# Fitting a nanobody to a mixed polar and hydrophobic site

The difficulty with this site, on a Nif11-like leader peptide family natural product from Acidobacteriota, is that acidic, basic and hydrophobic side chains share a small, mostly helical surface. A binder has to cover the greasy parts while compensating the polar groups for the water they lose.

The target sequence is: MSQRSVEILIGRLMTDEQFRDQFVGDRLQAIEGFLQSGYELTETEIAALRQTSTALWAEAAEQLDPRLRKASFTR

The starting nanobody (VHH) is: QVQLQESGGGLVQAGGSLRLSCAASGRNPNLNEMGWYRQAPGKERELVATISIQRYAYYADSVRGRFTIARDNAKNTVYLQMNSLNPEDTAVYYCNARLDNGYSPVIYDYWGQGTQVTVSS

Predicted complex (target, then binder):
């Protein structure tokens, strides 16, 4: 159940720059907003999302799809 | 480094209330999250509540609706208001502060020495 929610959250981090910026800027705000949208995360999954540093999340997003991170320049 | 000083623990009857406080001091104390964990005898330390610098809070399911976390950024102090206490809330409560400065791949956690909360039936 919550594995699908984690997959959706990860997908948004890769493709949605605004969600990614929220997640990097205030992790708890982003998680709470995600839960309020009707998704479920376990306490273990929330702990895992919190334990990865802001720097690592930002680096991962840039390495996986730098065009999405930079898309605002061309459109 | 960051130093955490806790207060407010004690003995209370079931149904009662307590308020914990934790003040952070030290060099550059702008902390991303401050919060409370607890550890009962023979159990692992577990998150109770945590609050971001912008005051977005997260609560463990076992305390949601009964506990309220609050933060005074000017004083670098976090508070935990604990209402409707039951014996299962008996534990040592640890203040935690977390620094994630955005430049390091490492998250730094700072811990208080803990304060005992005992709820009698």
């Amino acid at each position: 159940m919550s594995q699908r929610s984690v997959e959706i959250l990860i997908g948004r981090l890769m493709t949605d720059e605004q969600f990614r910026d929220q997640f990097v800027g205030d992790r708890l705000q982003a998680i709470e907003g995600f839960l309020q949208s009707g998704y479920e995360l376990t306490e273990t999954e929330i702990a895992a999302l919190r334990q990865t540093s802001t720097a690592l999340w930002a680096e991962a997003a840039e390495q996986l799809d730098p065009r999405l991170r930079k898309a605002s320049f061309t459109r | 480094q960051v130093q955490l000083q806790e207060s407010g623990g004690g003995l209370v009857q079931a149904g009662g209330s307590l308020r914990l406080s934790c003040a952070a001091s030290g060099r550059n104390p702008n902390l991303n999250e401050m919060g409370w964990y607890r550890q009962a005898p023979g159990k692992e330390r577990e998150l109770v509540a945590t609050i971001s610098i912008q005051r977005y809070a997260y609560y463990a399911d076992s305390v949601r609706g009964r506990f309220t976390i609050a933060r005074d950024n000017a004083k670098n102090t976090v508070y935990l208001q604990m209402n409707s206490l039951n014996p299962e809330d008996t534990a040592v409560y640890y203040c935690n502060a977390r620094l994630d400065n955005g430049y390091s791949p490492v998250i730094y956690d700072y811990w208080g020495q803990g304060t005992q909360v005992t709820v009698s039936s």

All structures and binding outcomes here are computed predictions, not measurements. Numbering runs sequentially along each chain and follows no antibody scheme. Every mutation is in the binder, and each step is made on the running best and compared with it.

## CDR3 and the CDR1 salt bridge

In the first step, Ile107Leu lowers predicted binding. Ile107 in CDR3 rests against target Gln51, Thr52 and Ser53, whereas the leucine variant cannot be placed reliably. Hydrophobicity hardly changes, so side-chain shape may matter in this background. Isoleucine stays.

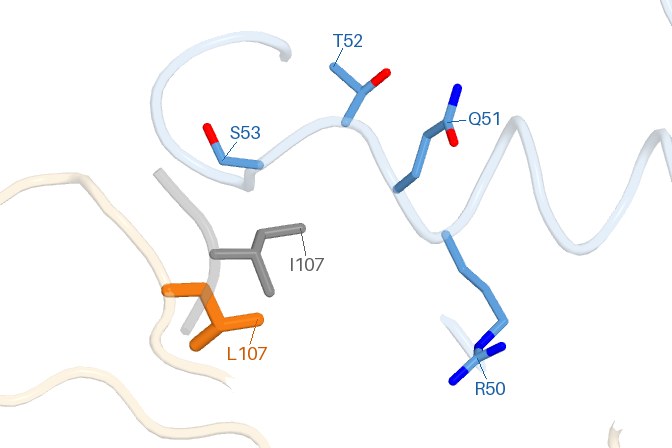
Ile107Leu is overlaid on the earlier pose near target Gln51, Thr52 and Ser53, with the old side chain gray, the new one orange and target residues blue. Dashes in these pictures mark polar contacts in a single prediction; the text follows the consensus of the predictions, so the two can differ.

Glu33Phe leaves the binder's modelled hold on the target looser. Glu33 in CDR1 forms a salt bridge with target Arg50 and leans on target Leu28. A phenyl ring could suit the leucine but cannot replace the charge pair, which may be why no dependable pose emerges. Glutamate is retained.

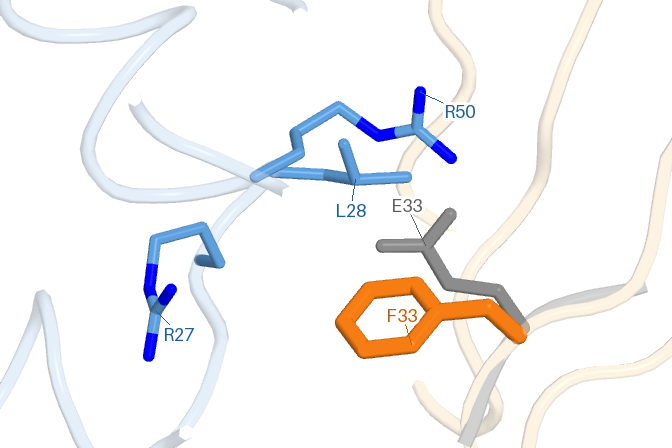
Glu33Phe is overlaid on the earlier pose beside target Arg27, Leu28 and Arg50.

What Asp100Glu does to predicted binding is strengthen it. Asp100 in CDR3 touches target Ser53 and Thr54, hydrogen bonding to that threonine's side chain and backbone. Glutamate keeps the backbone bond and forms a salt bridge with target Arg27, probably thanks to its extra methylene. Binder Asp61 also gains packing against target Glu43. This becomes the running best.

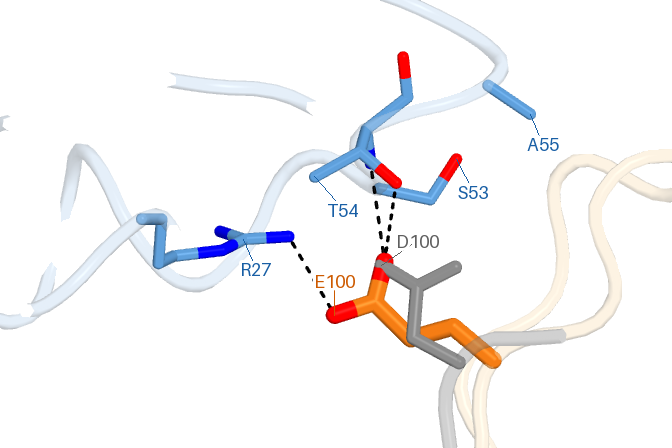
Asp100Glu is shown with target Arg27, Ser53, Thr54 and Ala55.

Here Asn101Lys sharply lowers predicted binding and is discarded. Asn101 in CDR3 only grazes target Ala55, yet the lysine variant has no reliable placement. So light a contact does not explain the loss.

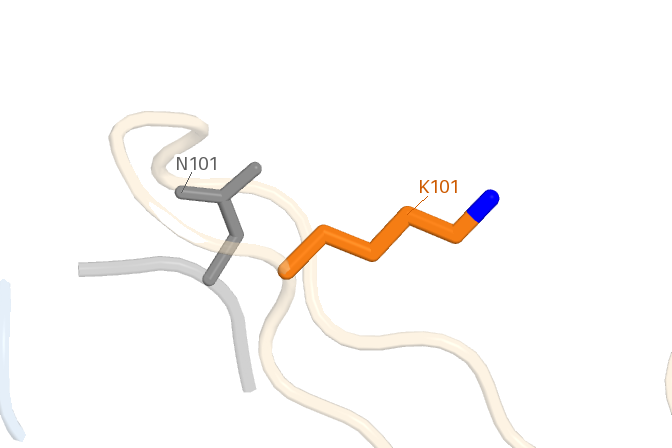
Asn101Lys is overlaid on the earlier pose, with no target residue near enough to draw.

Gly102Arg with Pro105Leu leaves the modelled hold far looser. In CDR3, Gly102 brushes target Ala55, while Pro105 lies against target Leu56 and makes a backbone hydrogen bond to target Ser53. The double mutant finds no convincing pose. Replacing a glycine and a proline could reshape the loop, but this step cannot separate their effects. Neither is kept.

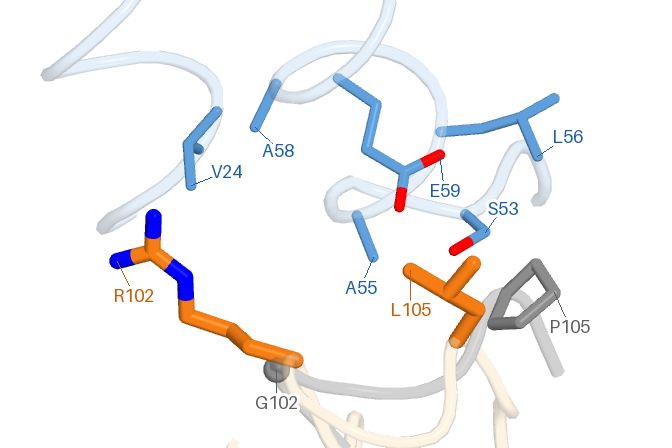
Gly102Arg and Pro105Leu are shown with target Ser53, Ala55, Leu56 and Glu59.

## Around target Arg50

Together, Thr50Pro and Arg98Leu strengthen predicted binding. In CDR2, proline keeps threonine's contact with target Leu28 and adds one with target Arg50. In CDR3, Arg98 hydrogen bonds to the backbone of target Arg50 but puts positive charge near both that residue and target Arg27. Leucine simply packs against target Arg50.

Elsewhere, binder Glu33 gains a salt bridge to target Arg27, framework Tyr37 a hydrogen bond to target Arg50, and framework Leu47 contact with target Ile46. Binder Asp61 loses its packing and binder Pro105 its backbone bond. Less repulsion and better packing plausibly contribute, though neither mutation can be credited alone. Both are carried forward.

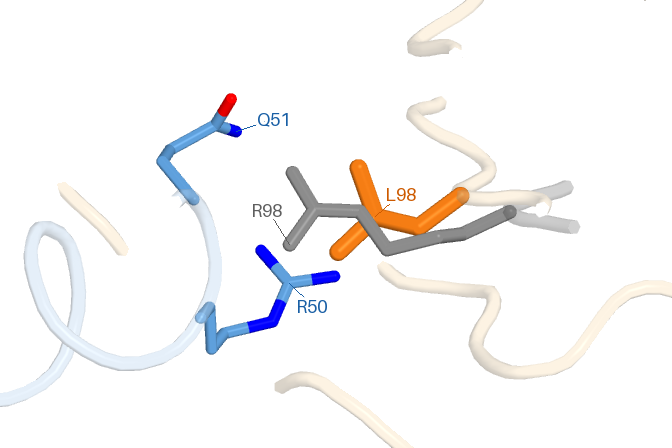
Arg98Leu is shown with target Arg50 and Gln51.

Here Pro50Thr with Val106Gly greatly lowers expected binding. Binder Pro50 sits against target Leu28 and Arg50, and Val106 in CDR3 just reaches target Ser53; the variant has no trustworthy pose. Lost proline packing, a floppier CDR3 or both could be responsible. The running best stands.

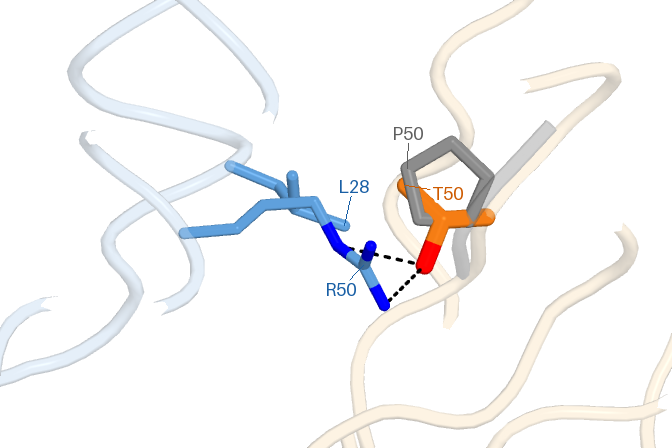
Pro50Thr is shown with target Leu28 and Arg50.

## The CDR2 and CDR3 sides of the site

Gln54Arg leaves the predicted hold about as it was. Gln54 in CDR2 packs against target Asp26, while arginine only skims target Asp26 and Gln29. Opposite charges are nearby, but no salt bridge appears, and glutamine stays.

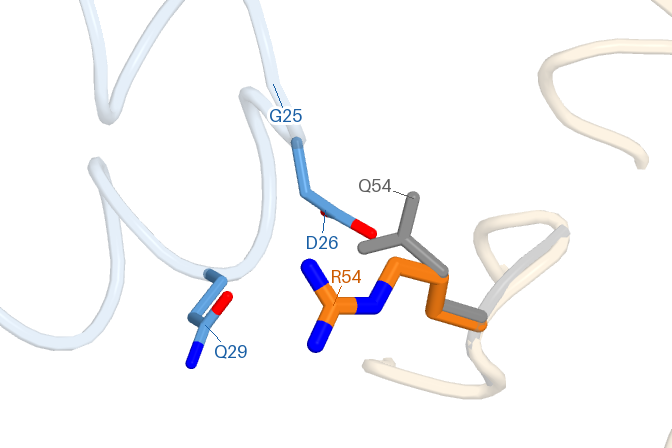
Gln54Arg is shown with target Gly25, Asp26 and Gln29.

What Glu100Thr does to computed binding is weaken it severely. Binder Glu100 now pairs with target Arg27 and hydrogen bonds to target Ser53 and Thr54. Threonine retains only a faint touch on that arginine, presumably lacking the reach and charge for more. Packing elsewhere is reshuffled, with gains and losses, and glutamate is kept.

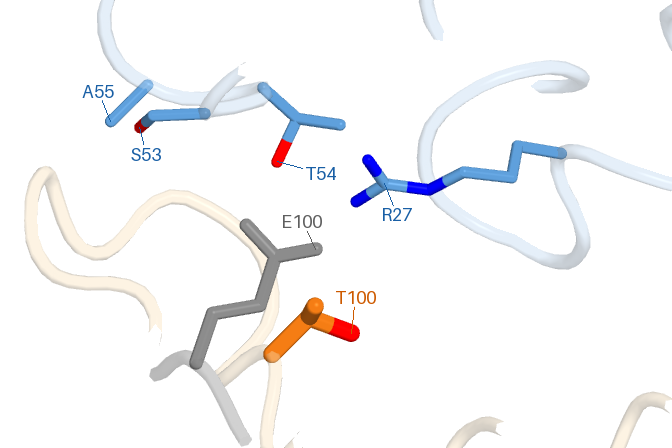
Glu100Thr is shown with target Arg27, Ser53 and Thr54.

Here Tyr58Lys lowers predicted binding by a wide margin. Tyr58 in CDR2 covers target Leu35, Glu43 and Ile46, and the lysine variant cannot be positioned with confidence. Although lysine complements the glutamate's charge, it probably makes a poor cover for the two hydrophobic residues. Tyrosine remains.

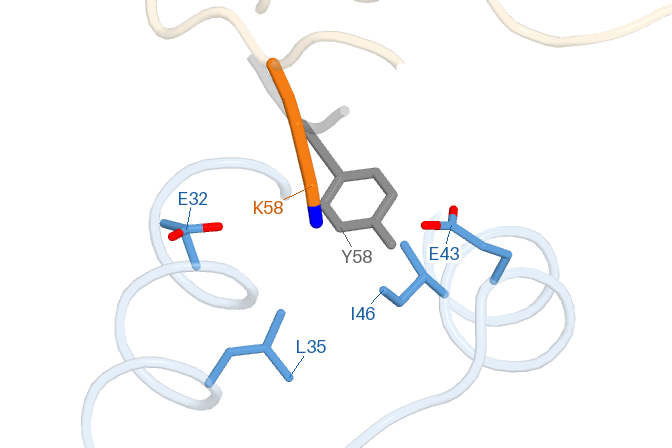
Tyr58Lys is shown with target Glu32, Leu35, Glu43 and Ile46.

Leu98Trp leaves the modelled hold much looser and is dropped. Where leucine meets target Arg50, tryptophan contacts target Arg27 and Gln51, and the binder shifts. Binder Glu33 loses its salt bridge to target Arg27, and binder Leu47 comes away from target Ile46 and Ala47. The indole seems too bulky for this spot.

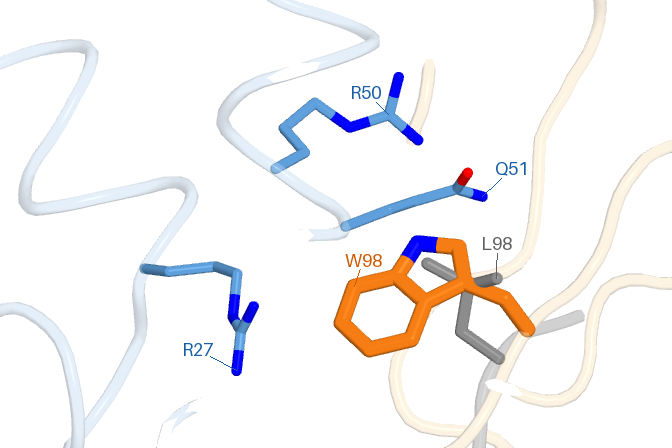
Leu98Trp is shown with target Arg27, Arg50 and Gln51.

What Val106Ile does to predicted binding is leave it essentially as is. Either side chain makes only glancing contact with target Ser53, so the added carbon appears to have little to do. Binder Leu47 loses contact with target Ile46 at no evident cost. Valine stays.

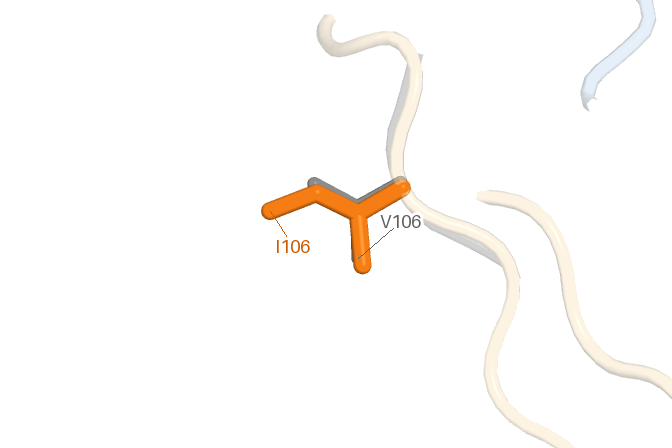
Val106Ile is shown with no target residue near enough to draw.

Here Tyr56Phe keeps expected binding steady. This CDR2 ring still lies on target Gln29 but loses its hydrogen bond there and its contact with target Asp26. Binder Glu100 also loses packing on target Thr54. The hydroxyl seems dispensable, perhaps because water serves the glutamine equally well. The running best keeps tyrosine.

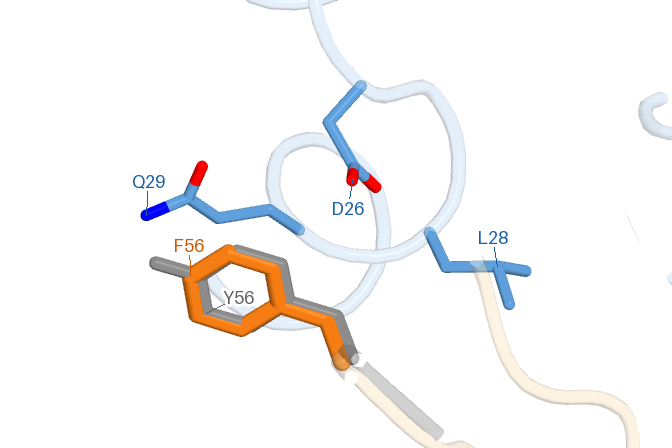
Tyr56Phe is shown with target Asp26, Leu28 and Gln29.

## Along target Gln51 to Glu59, and across to CDR2

Ile107Leu, made on the present running best, leaves the predicted hold tighter and is carried forward. Both isomers pack against target Gln51 and Ser53, so the contacts do not explain the gain. The same mutation is unfavorable in the starting design, which suggests that its effect depends on the intervening changes at binder positions 50, 98 and 100.

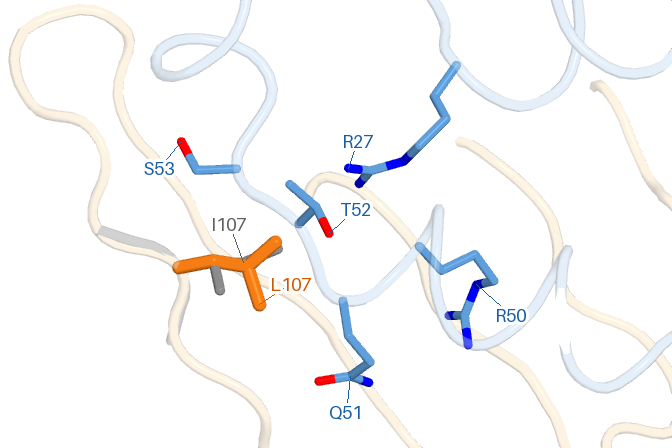
Ile107Leu is shown with target Gln51, Thr52 and Ser53.

What Tyr58Val and Pro105Leu do together is leave modelled binding about level. Valine keeps target Ile46 and picks up target Leu28, but gives up target Leu35 and Glu43, including a hydrogen bond to the latter. Leu105 retains proline's contacts with target Leu56 and Glu59, adding target Ala55 and a backbone hydrogen bond to target Ser53. Binder Ser52 also meets target Leu28. Gains and losses may cancel, and neither mutation is adopted.

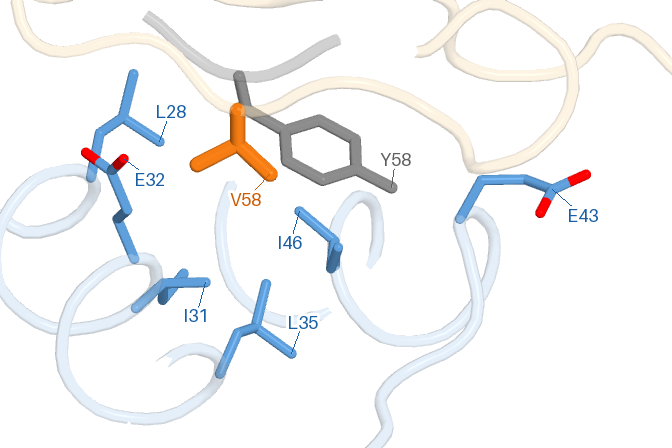
Tyr58Val is shown with target Leu28, Leu35, Glu43 and Ile46.

Here Pro105Leu alone keeps predicted binding steady, so proline stays. Leucine holds on to target Leu56 and trades target Glu59 for Ala55, while binder Tyr58 loses packing on target Glu43. This tolerance casts suspicion on Gly102Arg in the earlier pair, although the background has since changed.

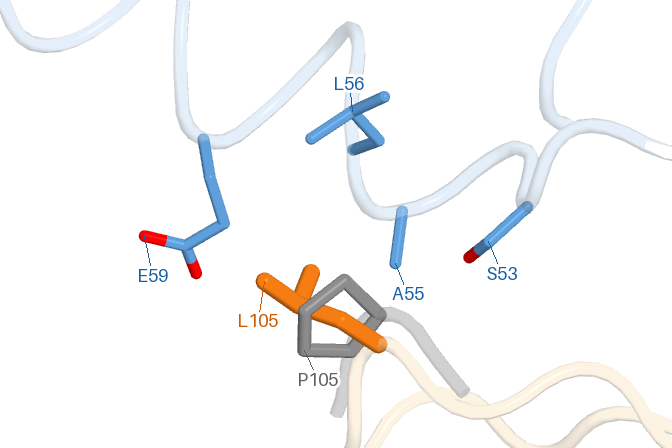
Pro105Leu is shown with target Ser53, Ala55, Leu56 and Glu59.

Gln54Lys with Pro105Leu leaves the computed hold looser. Binder Gln54 now hydrogen bonds to target Asp26 and the backbone of target Gly25; lysine merely rests on the aspartate. Leu105 again swaps target Glu59 for Ala55 and makes a backbone bond to target Ser53, while binder Tyr56 gains target Leu28. Since Pro105Leu alone is neutral, the lost glutamine bonds are the likelier cause, though arginine is tolerated at an earlier stage when those bonds are absent. The pair is set aside.

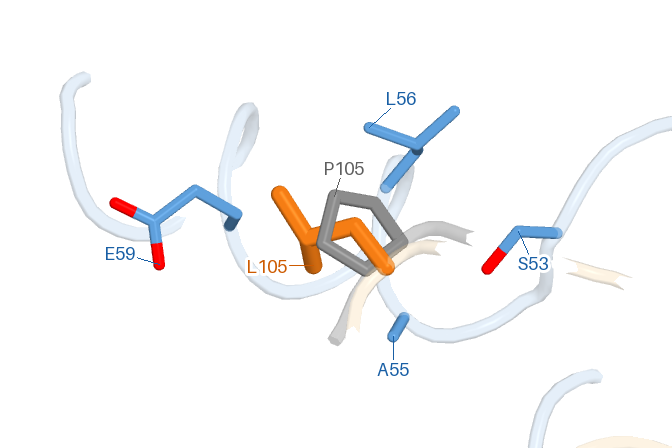
Pro105Leu is shown among target Ser53, Ala55, Leu56 and Glu59.

What Leu98Glu with Val106Ala does to predicted binding is weaken it drastically. Binder Leu98 lies against target Arg50 and binder Val106 brushes target Ser53, but the variant yields no credible pose. An acid near arginines looks attractive, yet it may be costly to bury here. Alanine could also unsettle the loop, so the cause is unresolved. Neither is kept.

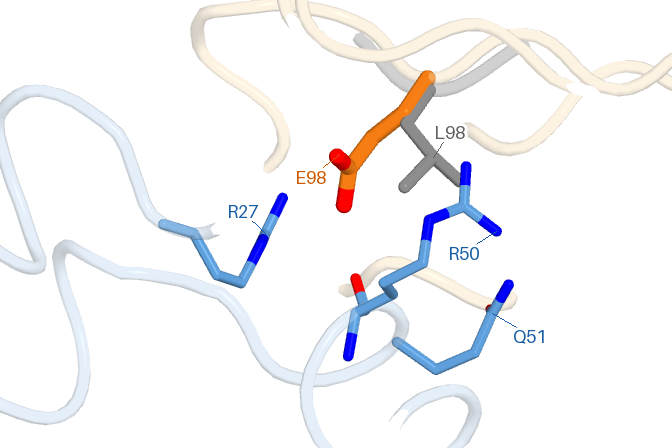
Leu98Glu is overlaid on the earlier pose near target Arg27, Arg50 and Gln51.

## The whole interface

The best design overall carries Thr50Pro, Arg98Leu, Asp100Glu and Ile107Leu. It is predicted to bind far better than the start, with moderate confidence in the modelled interface.

Its sequence is: QVQLQESGGGLVQAGGSLRLSCAASGRNPNLNEMGWYRQAPGKERELVAPISIQRYAYYADSVRGRFTIARDNAKNTVYLQMNSLNPEDTAVYYCNALLENGYSPVLYDYWGQGTQVTVSS

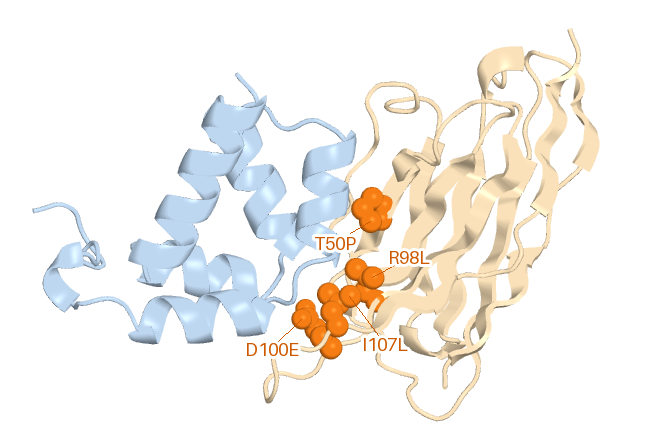
The final complex shows the target in pale blue and the binder in pale orange, with side chains that differ from the start as orange spheres.

The predictions favor a binder organized around target Arg27 and Arg50. Binder Glu33 pairs with both, and binder Glu100 links the former to target Ser53 and Thr54. Binder Tyr37 and Asn96 hydrogen bond to target Arg50, while binder Leu47, Pro50 and Leu98 surround it with moderately sized nonpolar groups, the last two supported only as a pair.

On the binder's flanks, the predictions favor leucine at 107 in this background, a hydrogen-bonding glutamine at 54, and nonpolar surface at 58 facing target Ile46. They tolerate phenylalanine at 56, leucine at 105 and isoleucine at 106.

They disfavor removing the binder's acids at 33 or 100, tryptophan at 98, and lysine at 58 or 101. Paired mutations also suggest caution with lysine at 54, glutamate at 98, arginine at 102 and very small residues at 106. Charge appears to pay here when its reach and position let it form a salt bridge, and a nearby opposite charge is not enough.